# A nanobody on the surface of signal peptidase I

The nanobody in this study covers a patch of signal peptidase I from a Dehalococcoidia bacterium, made up of exposed strands and neighboring loops, with hydrophobic and charged side chains close together. All structures and binding changes described here come from computation, not experiment.

The target sequence: MFAQKVIQLSTRLHHWIQGKRFRTISVKGNSMAPSFSNGTRISIDRNRYKMDRPILGDVVVFTHPGVKQTTFLKRIVGLPGDLIELKRERIFVNNQPVTANAKGPIGHSHLLDLMWTLERDEYFVLGDNTSDSLDSRRLGPIKLSWILGKVW

The starting nanobody: QVQLVESGGGLVQAGDSLRLSCAASGLTISDYIMGWFRQAPGREREFVASIKNPSSPRYGTDSVKGRFAISRDNAKNTMYLQMNSLKPEDTAVYYCAARYARGVGDPYLYWGQGTQVTVSS

Co-folded model of the target and the binder:
Amino acid sequence: MFAQKVIQLSTRLHHWIQGKRFRTISVKGNSMAPSFSNGTRISIDRNRYKMDRPILGDVVVFTHPGVKQTTFLKRIVGLPGDLIELKRERIFVNNQPVTANAKGPIGHSHLLDLMWTLERDEYFVLGDNTSDSLDSRRLGPIKLSWILGKVW
Amino acid sequence: QVQLVESGGGLVQAGDSLRLSCAASGLTISDYIMGWFRQAPGREREFVASIKNPSSPRYGTDSVKGRFAISRDNAKNTMYLQMNSLKPEDTAVYYCAARYARGVGDPYLYWGQGTQVTVSS
């Protein structure tokens, strides 16, 4: 009885791991254009961050507790310990401008300057298409525990 | 209504020490990430140090790390910045700030008025 239960559980875990490590999804929306266009199929490594941490430039899939039933695809531009500033329409990481800044009038809602110092479990993310992206400029930093995987 | 009030600034000579205090009212500092920032005339605001709990201080630059020590006393609802071996480059207005620690991506929302620190050579 014990051996059968252990074998059964091990088999279910094995299938889960093999079927869950790499998952293909279709990109929805234009927030990562031109790097990932709407409809592009991408492979997600769901185990990348079990032992490792995100690094600058990683493209990650995550969920956000404030936006139900939405899965996001964005690029890591800020790491734990970084000083993040949203000034006017630009993002600065440790006083250096990030290239994913807005190109023109975005709707005029960036009149306030905001500042974060990223905690050990926090990351700052931007869409590559800065004019058409819901990302950390509006959502704030994301937590490691919200990241489902890395684009492989 | 939330207030953060800095004190302990002043004019000192290079090599001296100062201790800044940030007294909070209208919030309980144990629920916040408390931070120190500074701004010299004509310069951008600079991160100095922050503390989420007594065992987790963070410092902005290596030149501050080792000379400055952030701490807090939750019972007094007060945060401190001990500044040792002061240099003329440390001359700035020092601000305390608070960021809600249990929120979802909150920025530093509350800021004090600042206290001047001037270090003469």
């Amino acid at each position: 009885m014990f051996a059968q239960k252990v074998i059964q559980l091990s088999t279910r875990l094995h299938h889960w791991i093999q079927g869950k490590r790499f998952r293909t999804i279709s990109v929805k929306g234009n927030s990562m254009a031109p790097s990932f266009s709407n409809g592009t199929r991408i492979s997600i490594d769901r185990n990348r961050y079990k032992m490792d941490r995100p690094i600058l430039g990683d493209v990650v899939v995550f969920t956000h507790p404030g936006v139900k039933q939405t899965t996001f695809l964005k690029r890591i531009v800020g790491l734990p310990g970084d000083l993040i500033e949203l000034k006017r329409e630009r993002i600065f990481v440790n006083n250096q401008p990030v290239t994913a800044n807005a190109k023109g009038p975005i709707g005029h809602s960036h009149l306030l300057d905001l500042m974060w110092t990223l905690e050990r479990d926090e990351y700052f993310v931007l869409g590559d298409n800065t004019s058409d992206s819901l990302d950390s400029r509006r959502l704030g930093p994301i937590k490691l525990s919200w990241i489902l995987g890395k684009v492989w | 209504q939330v207030q953060l009030v800095e004190s302990g600034g002043g004019l000192v000579q290079a090599g001296d020490s100062l201790r800044l205090s940030c007294a909070a009212s209208g919030l309980t500092i144990s629920d916040y990430i408390m931070g120190w920032f500074r701004q010299a005339p004509g310069r951008e605001r600079e991160f100095v140090a922050s503390i989420k709990n007594p065992s987790s201080p963070r410092y902005g630059t290596d030149s501050v790390k080792g000379r400055f020590a952030i701490s807090r006393d939750n019972a007094k609802n007060t945060m401190y910045l001990q500044m040792n071996s002061l240099k003329p480059e440390d001359t700035a207005v020092y601000y305390c700030a608070a960021r809600y620690a249990r929120g979802v991506g909150d920025p530093y929302l509350y800021w004090g008025q600042g206290t001047q620190v001037t270090v003469s050579s």

Numbering runs sequentially along each chain, without an antibody scheme. Each round mutates the nanobody and is compared with the current lead, the best design so far.

## CDR3 and CDR2 on the target surface

What do S56A, G105T and P107G do together? S56 in CDR2 has no steady partner, while in CDR3 the backbone of G105 hydrogen-bonds to target W116 and P107 rests against target L114 and W116. The result is a large predicted loss, with no reliable binding pose. Exchanging a flexible glycine and a rigid proline may reshape CDR3, though no single mutation can be blamed.

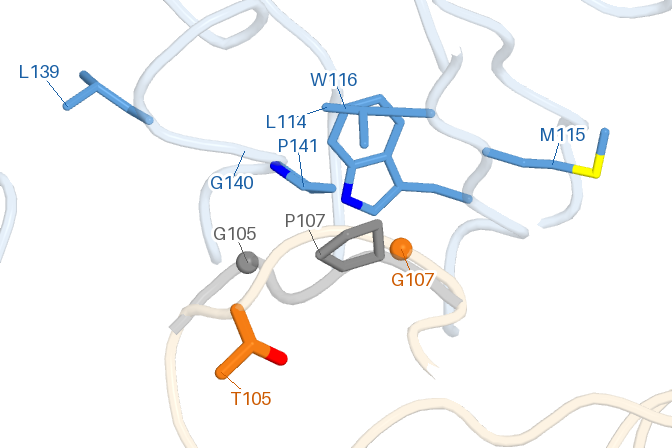
G105T and P107G are overlaid on the earlier pose near target L114, M115 and W116, with old side chains gray, new ones orange and target residues blue. In every panel, a dashed line is a polar contact in that particular model; the text goes by what most predictions agree on, which may be fewer bonds.

How does R58Y fare? R58 in CDR2 leans on target E119, but also sits near the like charge of target R120. The modelled interaction gets weaker. Tyrosine lies against target G81 and hydrogen-bonds to its backbone, so these contacts do not explain the decline.

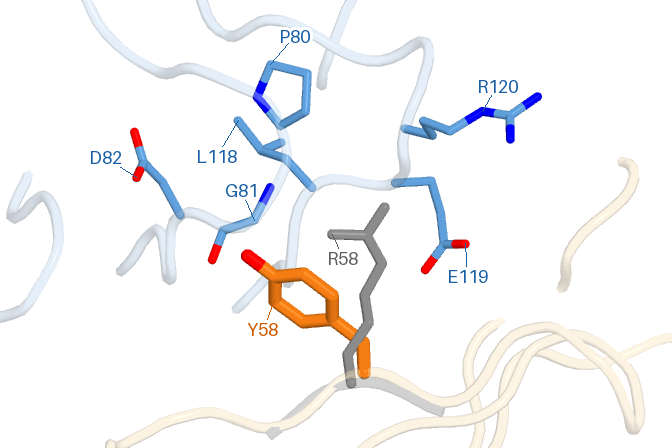
R58Y is shown with target G81, E119 and R120.

And R58L, replacing that same arginine beside target E119 and R120? This is predicted to boost binding and becomes the current lead. Leucine meets target G81, while nanobody P57 gains a backbone hydrogen bond to target R120, V104 reaches target P65, and K52 comes near target K143. Tyrosine also removed the positive charge, so leucine's smaller, nonpolar shape probably matters too.

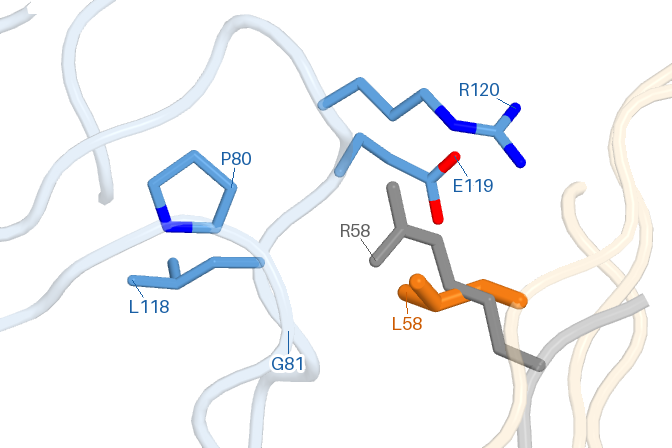
R58L is shown with target G81, E119 and R120.

What follows from K52R, L58Y and D106S? In CDR2, K52 faces the like charge of target K143 and L58 covers target G81; in CDR3, D106 makes a backbone hydrogen bond to target W116. The combination is computed to be strongly unfavorable. Y58 still covers G81, but R52 only grazes target E119, S106 only grazes W116, and nanobody P57 loses its bond. Tyrosine may again fit poorly, though it is not isolated here.

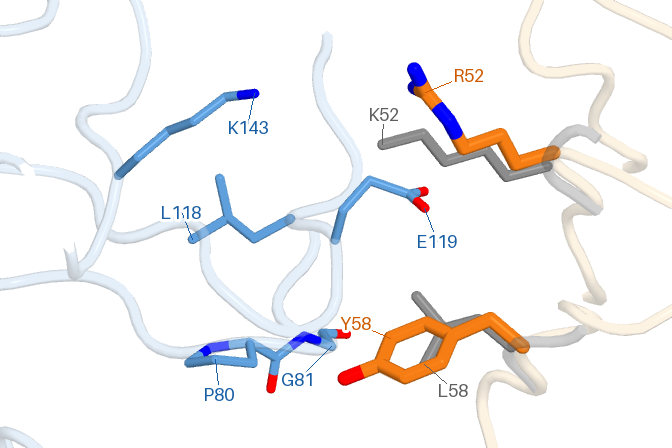
L58Y and K52R are shown with target G81, E119 and K143.

## CDR1 and CDR3 around target W116 and E119

What about I33L, G105F and D106G? I33 in CDR1 presses against target E119, and the other two positions bond to target W116 through their backbones. The modelled interaction gets much weaker, and no dependable pose emerges. A bulky ring at 105 and extra flexibility at 106 could disturb that backbone approach.

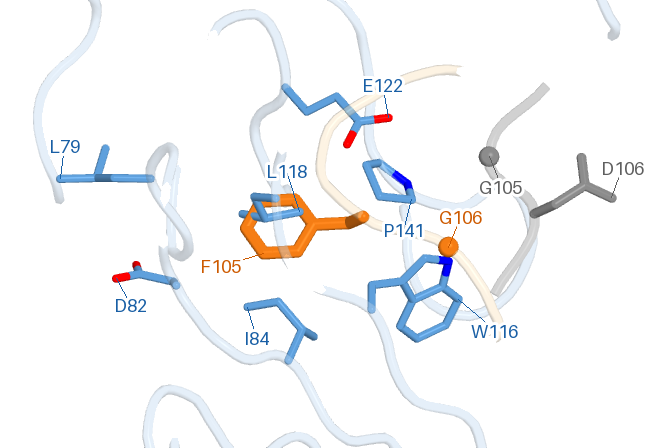
G105F and D106G are overlaid on the earlier pose near target W116, L118 and P141.

How does the target receive I33S with A101Y? I33 contacts target E119, while A101 in CDR3 has no consistent partner. The pair brings a large predicted loss. S33 hydrogen-bonds to E119, but Y101 merely brushes target E122 and K143, and the pose shifts. Nanobody R99 loses its bond to the target T117 backbone and V104 leaves target P65, suggesting that CDR3 is displaced.

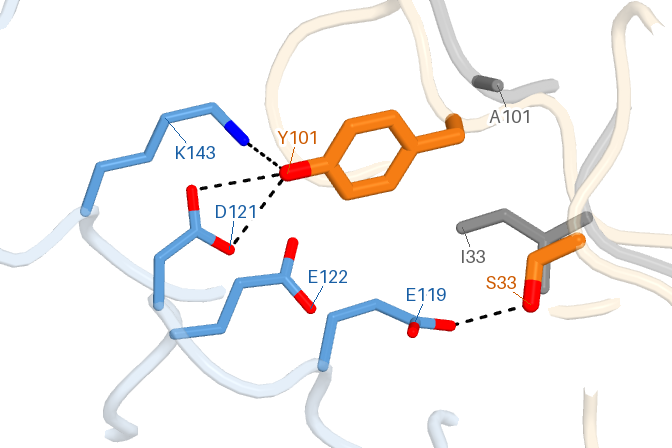
I33S and A101Y are shown with target E119, E122 and K143.

What happens with Y108S? This CDR3 tyrosine pairs backbone to backbone with target M115, lies over target W116 and T117, and hydrogen-bonds to T117. The mutation is predicted to diminish binding sharply, leaving no credible pose. Serine retains a hydroxyl, so the ring's reach and packing are probably what is missed.

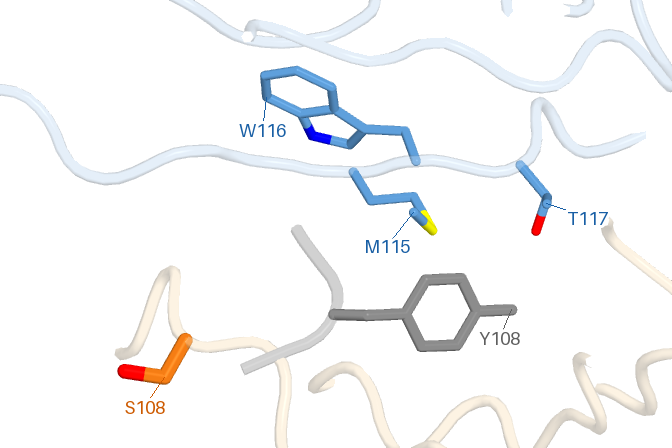
Y108S is overlaid on the earlier pose beside target M115, W116 and T117.

Where does I33S with S56D take us? I33 sits against target E119, and S56 now just brushes target R120. Predicted binding is essentially unchanged, and the current lead stays. S33 hydrogen-bonds to E119, D56 forms a salt bridge with R120, and nanobody Y108 adds packing on target M115. The new polar bonds may only repay the cost of shedding water and losing isoleucine's packing.

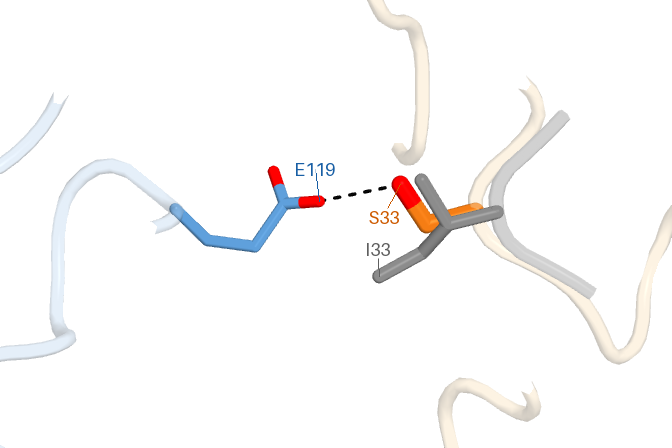
I33S is shown with target E119.

What does R99L do? R99 in CDR3 hydrogen-bonds to the target T117 backbone and forms a salt bridge with target E122. The change is computed to be highly unfavorable, and the nanobody finds no convincing pose. Leucine can make neither interaction, which suggests this spot needs a long, positively charged side chain.

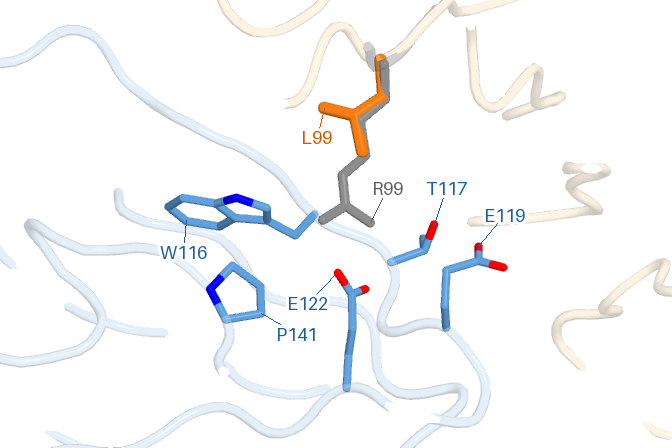
R99L is overlaid on the earlier pose near target T117, E119 and E122.

And I33S alone, replacing the isoleucine that rests on target E119? The modelled interaction gets weaker. Serine bonds to E119 and nanobody K52 settles against it, while R99 loses its bond to the target T117 backbone. The hydroxyl apparently does not make up for isoleucine's bulk here. Since adding S56D brought this mutation level with the current lead, the aspartate seems to compensate.

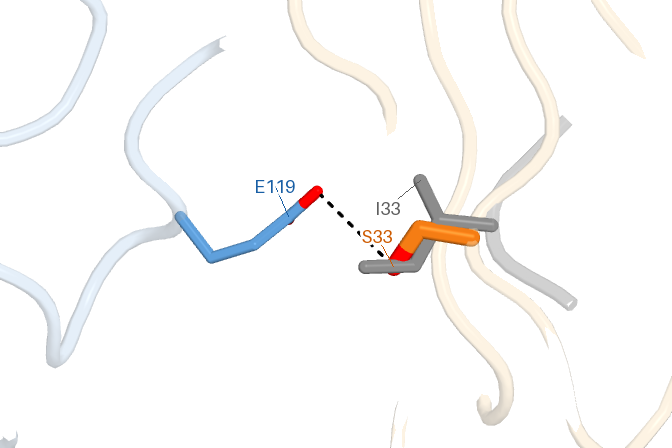
I33S is shown beside target E119.

What if I33S and S56D are joined by K52S? I33 contacts target E119, S56 grazes target R120, and K52 lies near target K143. The trio yields a predicted gain and becomes the current lead. S33 bonds to E119, D56 bridges to R120, and S52 lightly touches E119. Nanobody F47 gains contact with target L83, although F37 and R99 lose contacts with target T117 and P57 loses its bond to R120. K52S is the only difference from the neutral pair, so relief of lysine–lysine repulsion is a plausible reason.

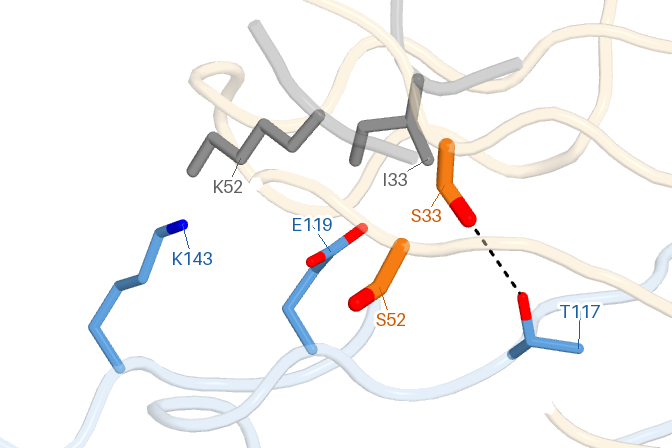
I33S and K52S are shown with target T117, E119 and K143.

## CDR3 and its CDR2 neighbors

What is the effect of D106L, at a residue that bonds to target W116 through its backbone? It is predicted to diminish binding. Leucine makes only glancing contact with W116, and nanobody V104 slips off target P65. Serine lost the same bond earlier, so aspartate may help hold the loop in shape.

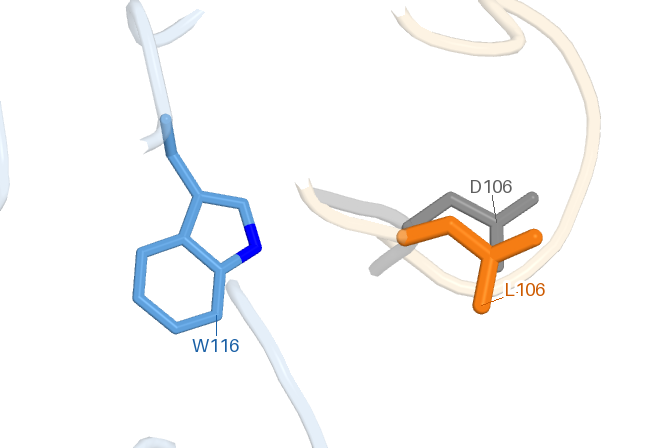
D106L is shown with target W116.

How do V104H, G105F and D106M behave together? V104 nestles against target P65 and W146, and the next two residues make backbone bonds to target W116. The predicted loss is large, with no trustworthy pose. Three bigger side chains may crowd this stretch, though their separate effects are unknown.

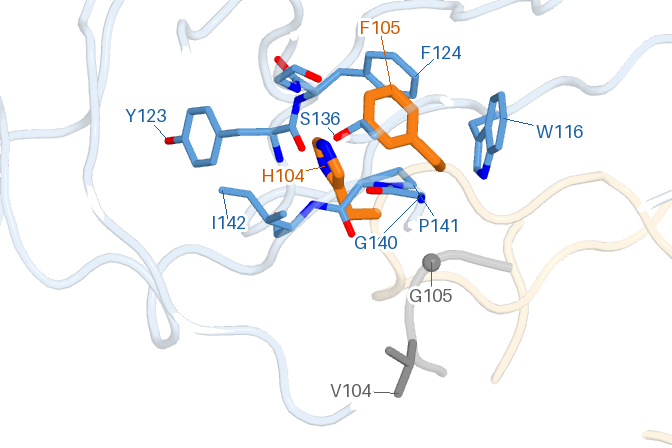
G105F and V104H are overlaid on the earlier pose near target W116, G140 and P141.

What about Y100N with A101Y? Y100 in CDR3 has no lasting target contact, and A101 now makes a backbone hydrogen bond to target K143. The modelled interaction gets stronger, and both mutations enter the current lead. N100 also lacks a steady partner, while Y101 keeps the K143 bond and lies against target E119. Nanobody S52 and S55 gain hydrogen bonds to E119, and S55 bonds to the target R120 backbone, although D56 loses its salt bridge. A101Y was part of a large predicted loss earlier, so Y100N or the intervening CDR2 changes may let the ring fit.

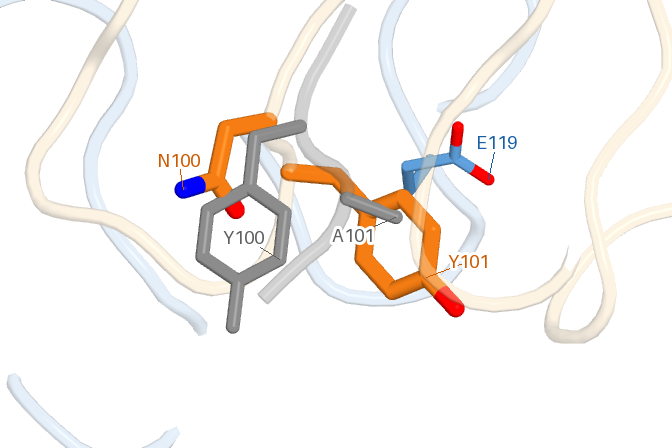
A101Y and Y100N are shown with target E119.

What comes of P54I, Y101K and P107N? P54 in CDR2 skims target E119 and R120, Y101 contacts target E119 and K143, and P107 lies on target L114 and W116. The set is computed to be very unfavorable. I54 has no steady partner, and N107 retains only W116. K101 forms salt bridges with target E119 and E122, and nanobody D56 and R99 gain bridges too. However, S52 and S55 release E119, and framework R45 leaves target M115. The added charge pairs seem unable to replace the lost fit.

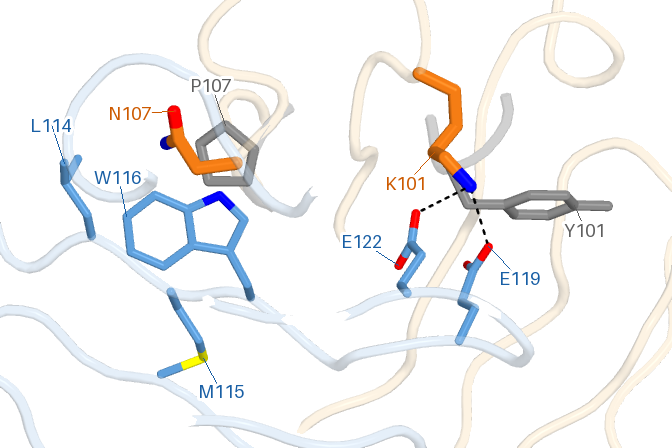
Y101K and P107N are shown with target L114, W116, E119 and E122.

And P54H with G105N? P54 lightly touches target E119 and R120, and the G105 backbone bonds to target W116. The pair is predicted to diminish binding greatly. H54 rests on R120, while N105 keeps the W116 bond, contacts target G140 and P141, and bonds to the P141 backbone. Yet nanobody S55 loses both hydrogen bonds, and V104 leaves target H64. Either mutation could be pushing its loop out of position.

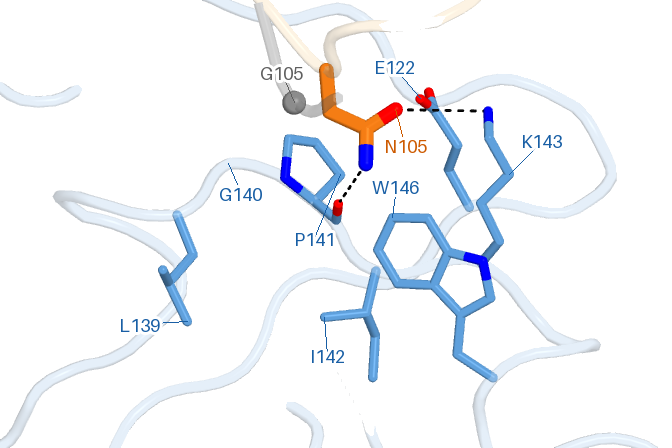
G105N is shown with target L139, G140 and P141.

## The assembled interface

The best design overall carries I33S, K52S, S56D, R58L, Y100N and A101Y. It shows a large predicted gain over the start, and its interface is modelled with confidence.

Its sequence: QVQLVESGGGLVQAGDSLRLSCAASGLTISDYSMGWFRQAPGREREFVASISNPSDPLYGTDSVKGRFAISRDNAKNTMYLQMNSLKPEDTAVYYCAARNYRGVGDPYLYWGQGTQVTVSS

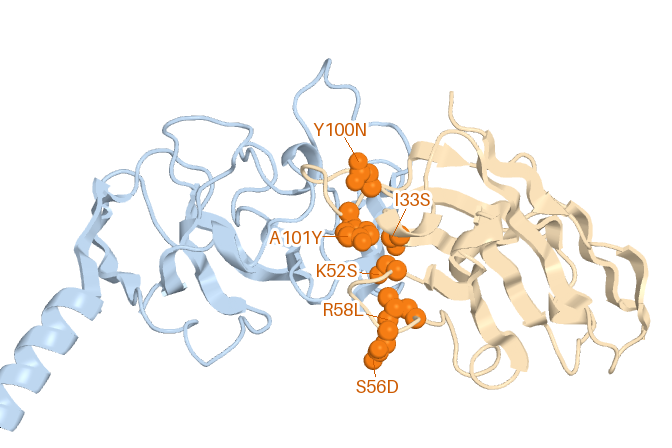
The final complex is shown with the target pale blue, the nanobody pale orange, and side chains that differ from the start as orange spheres.

The predictions favor a binder that fits closely along target L114 to T117. That means an aromatic Y108, a positive R99 paired with target E122, and aspartate rather than leucine at 106. G105 and P107 look worth keeping, although they were only changed alongside other positions. The untested framework residues F37, R45, F47 and W111 cover target M115, T117 and L83, while E44 pairs with target K87 and R88.

Around target E119, the predictions favor small hydroxyl side chains at nanobody positions 33, 52 and 55, with Y101 alongside and N100 and D56 carried with them. These work as a set, since S33 alone is a predicted loss. Near target G81, position 58 favors leucine over arginine or tyrosine. The predictions argue against positive charge facing target K143, extra bulk at nanobody positions 104 to 106, and new salt bridges bought at the cost of existing packing and hydrogen bonds.